Reading a nanobody interface on an RND transporter

The binder covered a patch of strands and adjoining loops on the target, an RND transporter from Burkholderiales. This surface offered greasy methionine, leucine and valine side chains, exposed backbone groups and positively charged lysine. The sequence used may represent just one domain of the protein.

Target sequence: MGNMESGEMGKMDHGAMGQQSSSMIPGEVKKIQKDTGKITLKHGPMKDLNMPAMTMVFRVKDPAMLSNIKVGDQVNFMAEKANGALVVTAIEVAK

The starting binder was a nanobody of 118 residues: QVQLVESGGGLVRPGGSLRLSCAASGSSFRFFNFGWYRQAPGKQRELVARIDFTGDENYADSVKGRFTISRDNAKNAVYLQMNSLKPEDTAVYYCNARDMANPDKEYWGQGTQVTVSS

Residues are numbered sequentially along each chain, without an antibody numbering scheme. Nothing was measured in a lab, and every structure and effect described here came from computer prediction.

In the binder's CDR1, R30 and N33 hydrogen-bonded to the backbone of target N50 and G84, respectively, while F31 lay against target M51, P52 and M54. In CDR2, D52, F53, T54 and D56 gathered around target K81. In CDR3, P103 rested on target V57. Each design made substitutions in the binder and was compared with the running best, initially this starting sequence.

The first design combined N33L, D56A and A101S and was predicted to impair binding. Leucine could not repeat N33's hydrogen bond to target G84, and alanine lacked the charge that paired D56 with target K81. A101 had only grazed target residues 54 to 57. The variant could not be placed reliably, so its own contacts were unknown.

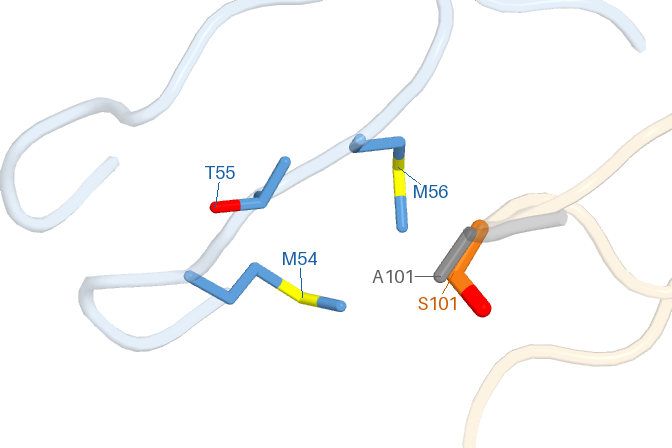
Binder substitution A101S near target M54, T55 and M56, with the old side chain gray, the new one orange and target residues blue. These views use one predicted model apiece and draw its polar contacts as dashes; the text counts only contacts that most of the models share.

T54Q with M100Y underperformed in silico and gave no dependable pose. T54 had both packed against target K81 and hydrogen-bonded to it, an arrangement the longer glutamine may have overshot. M100, in CDR3, had brushed target M56, V57 and G84, where a rigid ring may have been hard to fit.

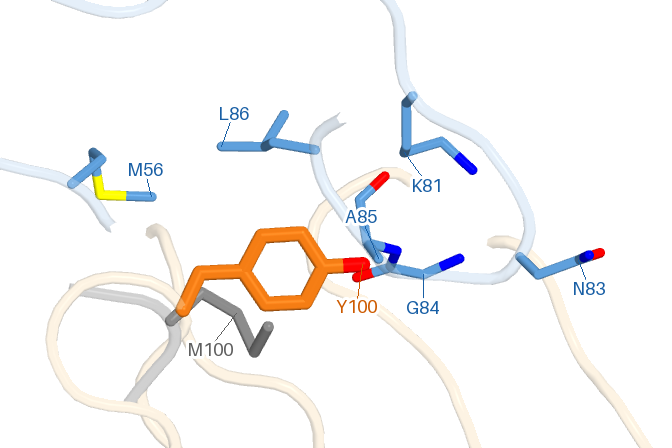
M100Y overlaid on the earlier pose, with target M56, K81, N83, G84, A85 and L86.

The pair T54P and P103L was predicted to be harmful. Proline removed the hydroxyl available to target K81 and restricted the CDR2 backbone, while leucine replaced the ring resting on target V57. Either could have disturbed a loop's shape, and no clear placement emerged.

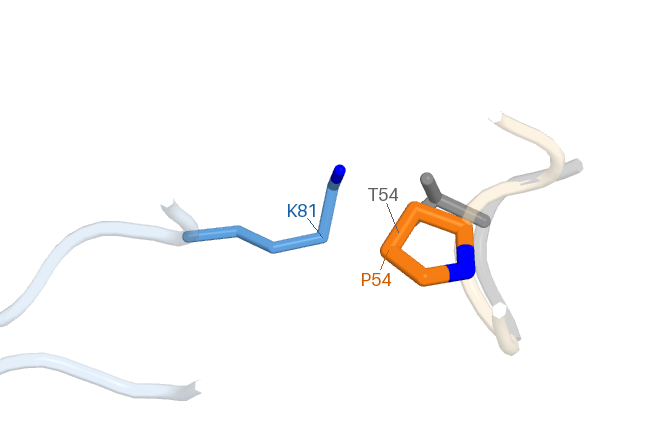
T54P overlaid on the earlier pose, beside target K81.

Next came D52S, F53Y and D56N, which together underperformed in silico. Both aspartates had formed salt bridges with target K81, and their neutral replacements could offer only hydrogen bonds. Tyrosine added a hydroxyl to the ring lying on target K81 and L86. Lost charge was a plausible cause, though the pose was too uncertain to check.

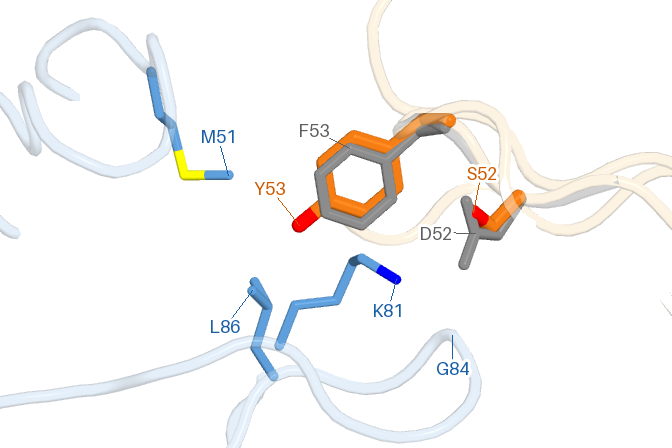
F53Y and D52S overlaid on the earlier pose, with target M51, K81, G84 and L86.

F31V with N33T was predicted to impair binding and left the placement unresolved. Both replacements were shorter and branched near the backbone. Valine probably covered less of target M51, P52 and M54, and threonine may have fallen short of target G84.

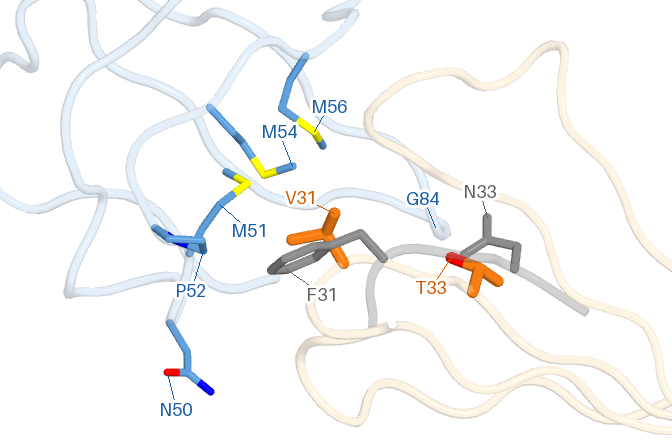
F31V and N33T with target N50, M51, P52, M54, M56 and G84.

A design carrying F31A and T54V also underperformed in silico, without a credible pose. Alanine removed the ring from the target's methionine patch. Valine kept threonine's shape but could not hydrogen-bond to target K81. The starting sequence remained the running best.

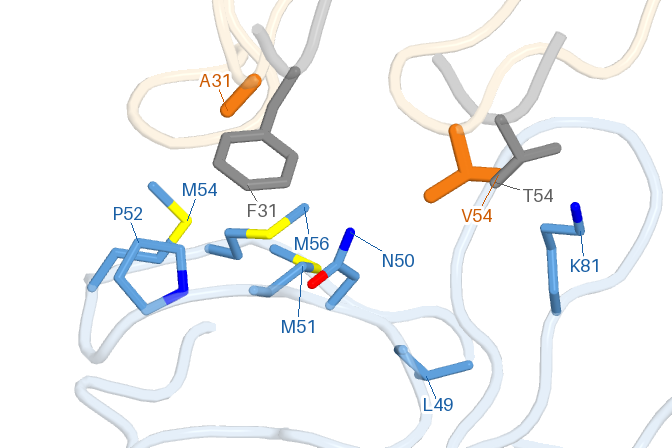
F31A and T54V with target L49, N50, M51, P52, M54, M56 and K81.

M100L with E106D was predicted to improve binding greatly and became the running best. Where methionine had made only glancing contact, leucine settled against target M56. Its compact, less flexible side chain may have suited that greasy spot. Position 106 had no lasting target contact before or after, which pointed toward leucine, although the substitutions were not tested separately.

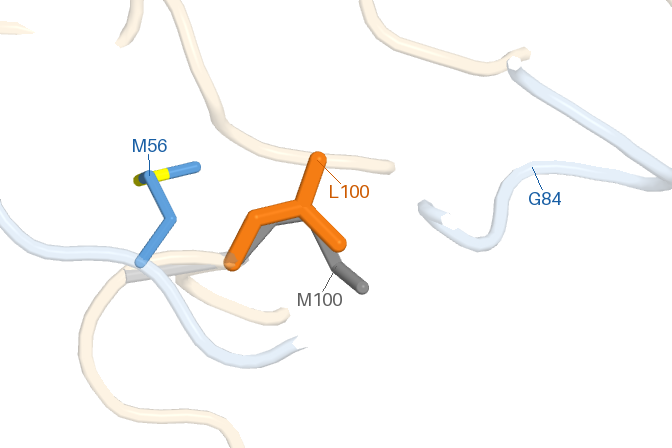
M100L with target M56 and G84.

F31L and L100F together were predicted to be very harmful. They traded a ring for a branched chain on target M51, P52 and M54, and did the reverse on target M56. No reliable complex resulted. Since all these side chains were hydrophobic, shape seemed to matter as well as greasiness.

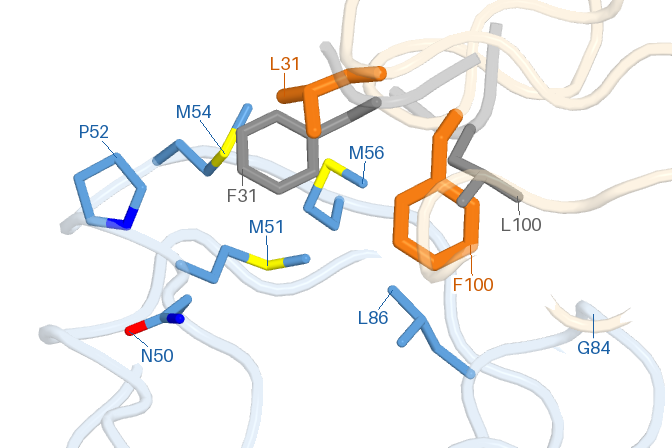
L100F and F31L overlaid on the earlier pose, with target N50, M51, P52, M54, M56, G84 and L86.

The combination of F53H and T54S underperformed badly in silico and could not be placed with confidence. In the running best, F53 lay against target M51 as well as K81 and L86, surroundings that may have suited the smaller, more polar histidine poorly. Serine kept a hydroxyl for target K81 but lacked threonine's methyl group.

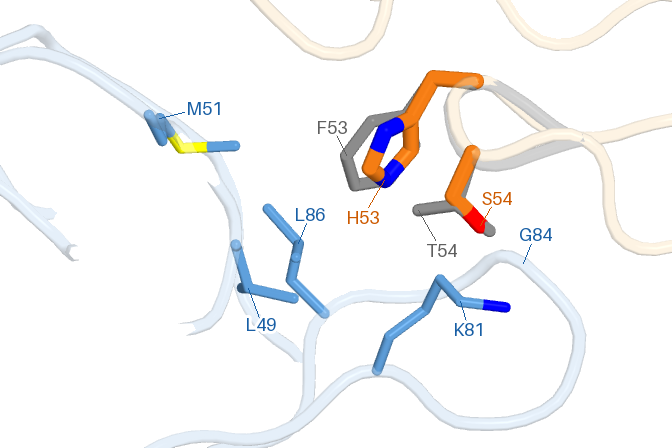
F53H and T54S overlaid on the earlier pose, with target L49, M51, K81, G84 and L86.

L100Y with A101Y was predicted to impair binding severely. Leucine had packed on target M56, and alanine had skimmed target T55, M56 and V57. Adjacent tyrosines may have crowded this strand, though there was no trustworthy pose to show it.

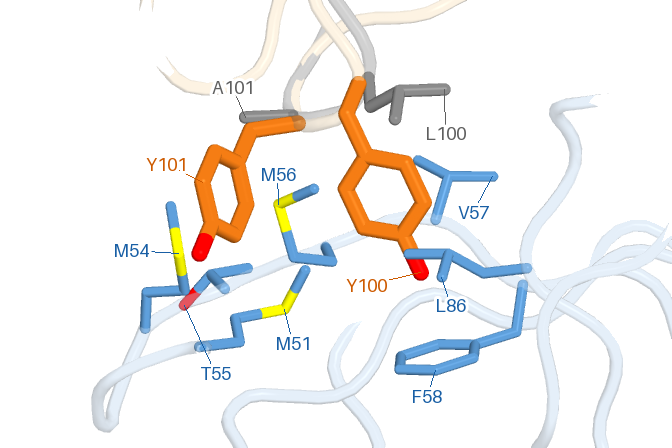
L100Y and A101Y overlaid on the earlier pose, with target M51, M54, T55, M56, V57, F58 and L86.

N58T and A101Q outperformed the running best in silico, and both were carried forward. Glutamine reached where alanine had not, lying against target M54 and M56 and hydrogen-bonding to the backbone of target T55. A slender chain with a polar tip plausibly suited a strand offering both grease and exposed backbone. Binder position 58 had no steady target contact in either form.

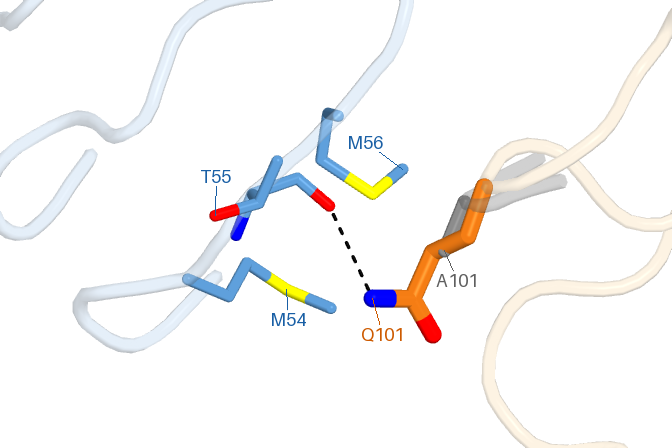
A101Q with target M54, T55 and M56.

The design with F31Y, F53W and T54K was predicted to be strongly harmful, and its placement was uncertain. It enlarged the ring on target M51, P52 and M54, and also the ring on target M51, K81 and L86. Lysine replaced a hydrogen-bond partner of target K81 with a like charge. Repulsion was a reasonable suspicion, but the effects could not be separated.

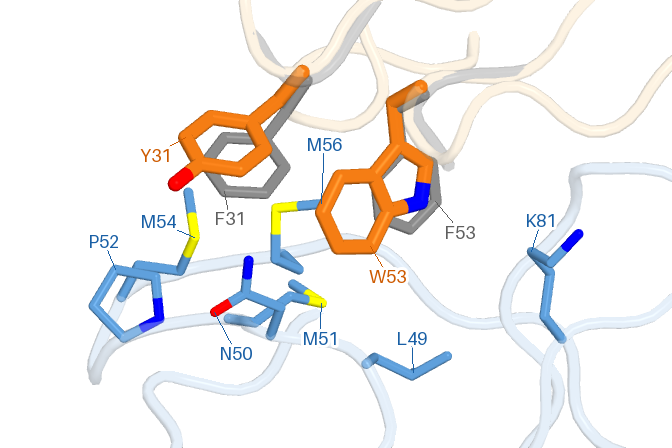
F31Y and F53W overlaid on the earlier pose, with target L49, N50, M51, P52, M54, M56 and K81.

R30K, F53W and D56R together fell far below the running best in silico, with no convincing pose. Arginine at 56 put a positive charge where a salt bridge to target K81 had been. Lysine might not have reproduced R30's hydrogen bond to target N50, and tryptophan may have been too bulky between target M51, K81 and L86.

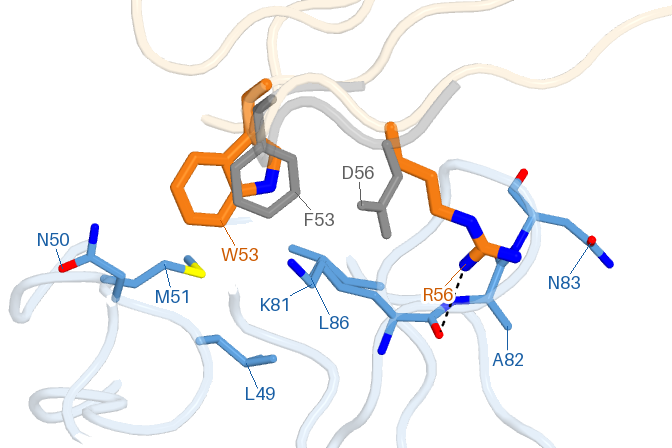
F53W and D56R with target L49, N50, M51, K81, A82, N83 and L86.

R30H, T54S and D104G were predicted to impair binding sharply. Here the new contacts could be read. Histidine lost the hydrogen bond to target N50, and glycine lost a salt bridge that D104 made with target K38 in the running best. Serine preserved both the packing and the hydrogen bond at target K81, and binder F31 gained contact with target M56. The losses at 30 and 104 were therefore the likelier causes.

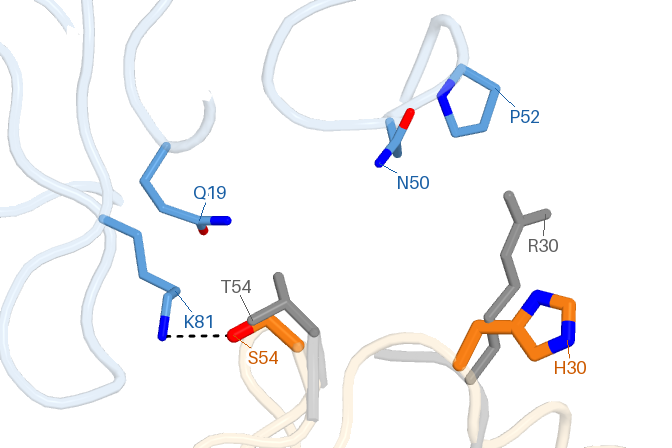
T54S and R30H with target Q19, N50, P52 and K81.

Combining R30L, F31G and D52E was predicted to be very harmful and yielded no settled pose. Leucine had no polar group for target N50, and glycine left no side chain to cover target M51, P52 and M54. Glutamate kept the charge but may have been too long for aspartate's place against target K81 and G84.

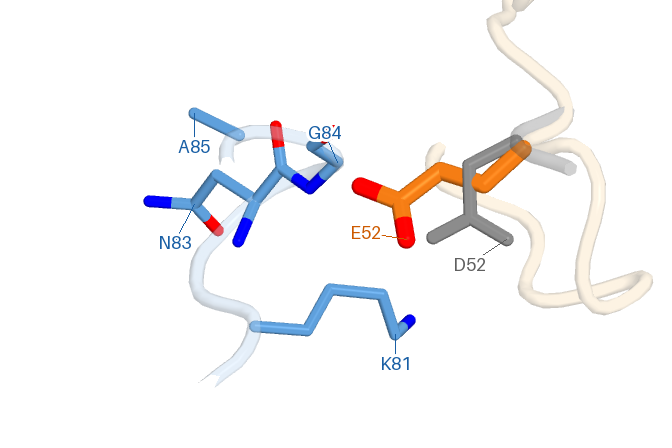
D52E overlaid on the earlier pose, with target K81, N83, G84 and A85.

F31Y, R98V and D99S were predicted to be helpful and gave a new running best. Tyrosine stayed on target M51 and M54 and reached M56 in place of P52. Elsewhere, binder F53 lost target M51, and binder Q101 lost target M54. Positions 98 and 99 had no steady target contact before or after, so the contacts did not clearly explain the gain. Tyrosine's acceptance here did suggest that the earlier design containing F31Y had suffered from F53W or T54K.

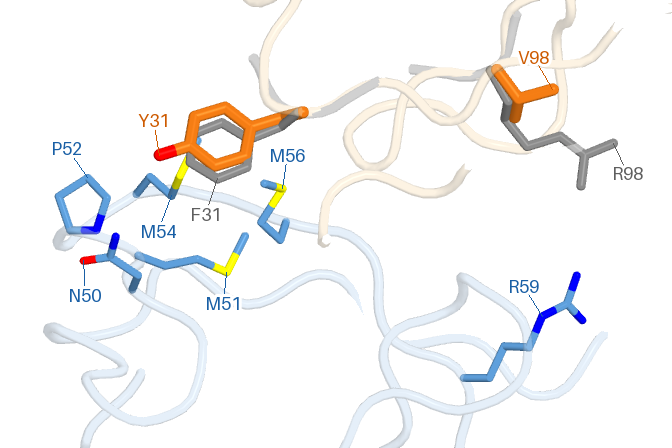
F31Y and R98V with target N50, M51, P52, M54, M56 and R59.

Y31Q with D104S underperformed by a wide margin in silico. Glutamine replaced the ring on target M51, M54 and M56 with a flexible polar chain, and serine removed the charge paired with target K38. Either loss could have mattered, and the binder had no reliable placement.

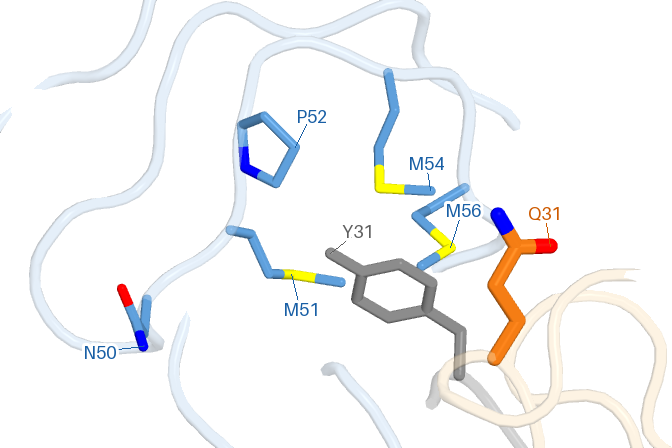
Y31Q overlaid on the earlier pose, with target N50, M51, P52, M54 and M56.

S28N, Y31W and N102D were predicted to improve binding, and all were kept. Tryptophan spanned target M51, M54 and M56 and recovered P52, as might be expected of a broader ring. Position 28 still made no steady contact, while position 102 went from none to brushing target V57. The pose also shifted, so tryptophan could not be given sole credit.

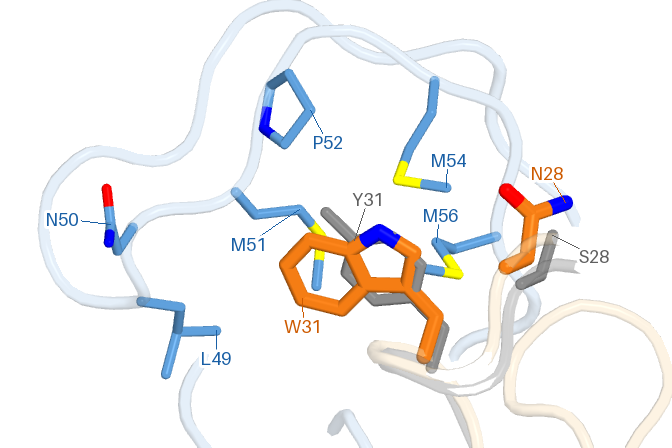
Y31W and S28N with target L49, N50, M51, P52, M54 and M56.

That design was the best overall and far outperformed the start in silico. It carried S28N, F31W, N58T, R98V, D99S, M100L, A101Q, N102D and E106D. In its confidently modelled interface, Q101 again lay on target M54, and L100 formed a hydrogen bond between its own backbone and that of target V57.

Final sequence: QVQLVESGGGLVRPGGSLRLSCAASGSNFRWFNFGWYRQAPGKQRELVARIDFTGDETYADSVKGRFTISRDNAKNAVYLQMNSLKPEDTAVYYCNAVSLQDPDKDYWGQGTQVTVSS

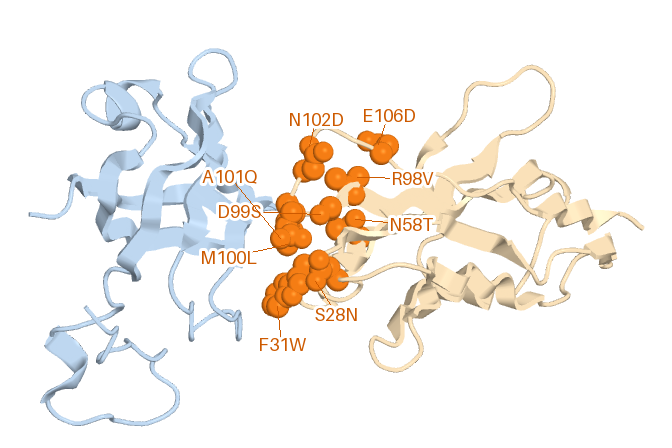
The whole final complex, with the target pale blue, the binder pale orange and side chains that differ from the start as orange spheres.

For this target, the predictions favored a broad aromatic side chain at binder position 31, covering target M51, P52, M54 and M56. Beside it they favored leucine at 100 against target M56, glutamine at 101 reaching the backbone of target T55, and proline retained at 103 on target V57. Around target K81 they favored aspartates at 52 and 56, phenylalanine at 53 and a small hydroxyl-bearing residue at 54. Binder R30 and N33 supplied hydrogen bonds to the target's loop backbones, and D104 paired with target K38.

The predictions disfavored designs with a nonaromatic residue at 31, a ring at 100, positive charge near target K81, or the loss of an aspartate facing a target lysine. Because every substitution arrived with others, these preferences remained inferences from combinations.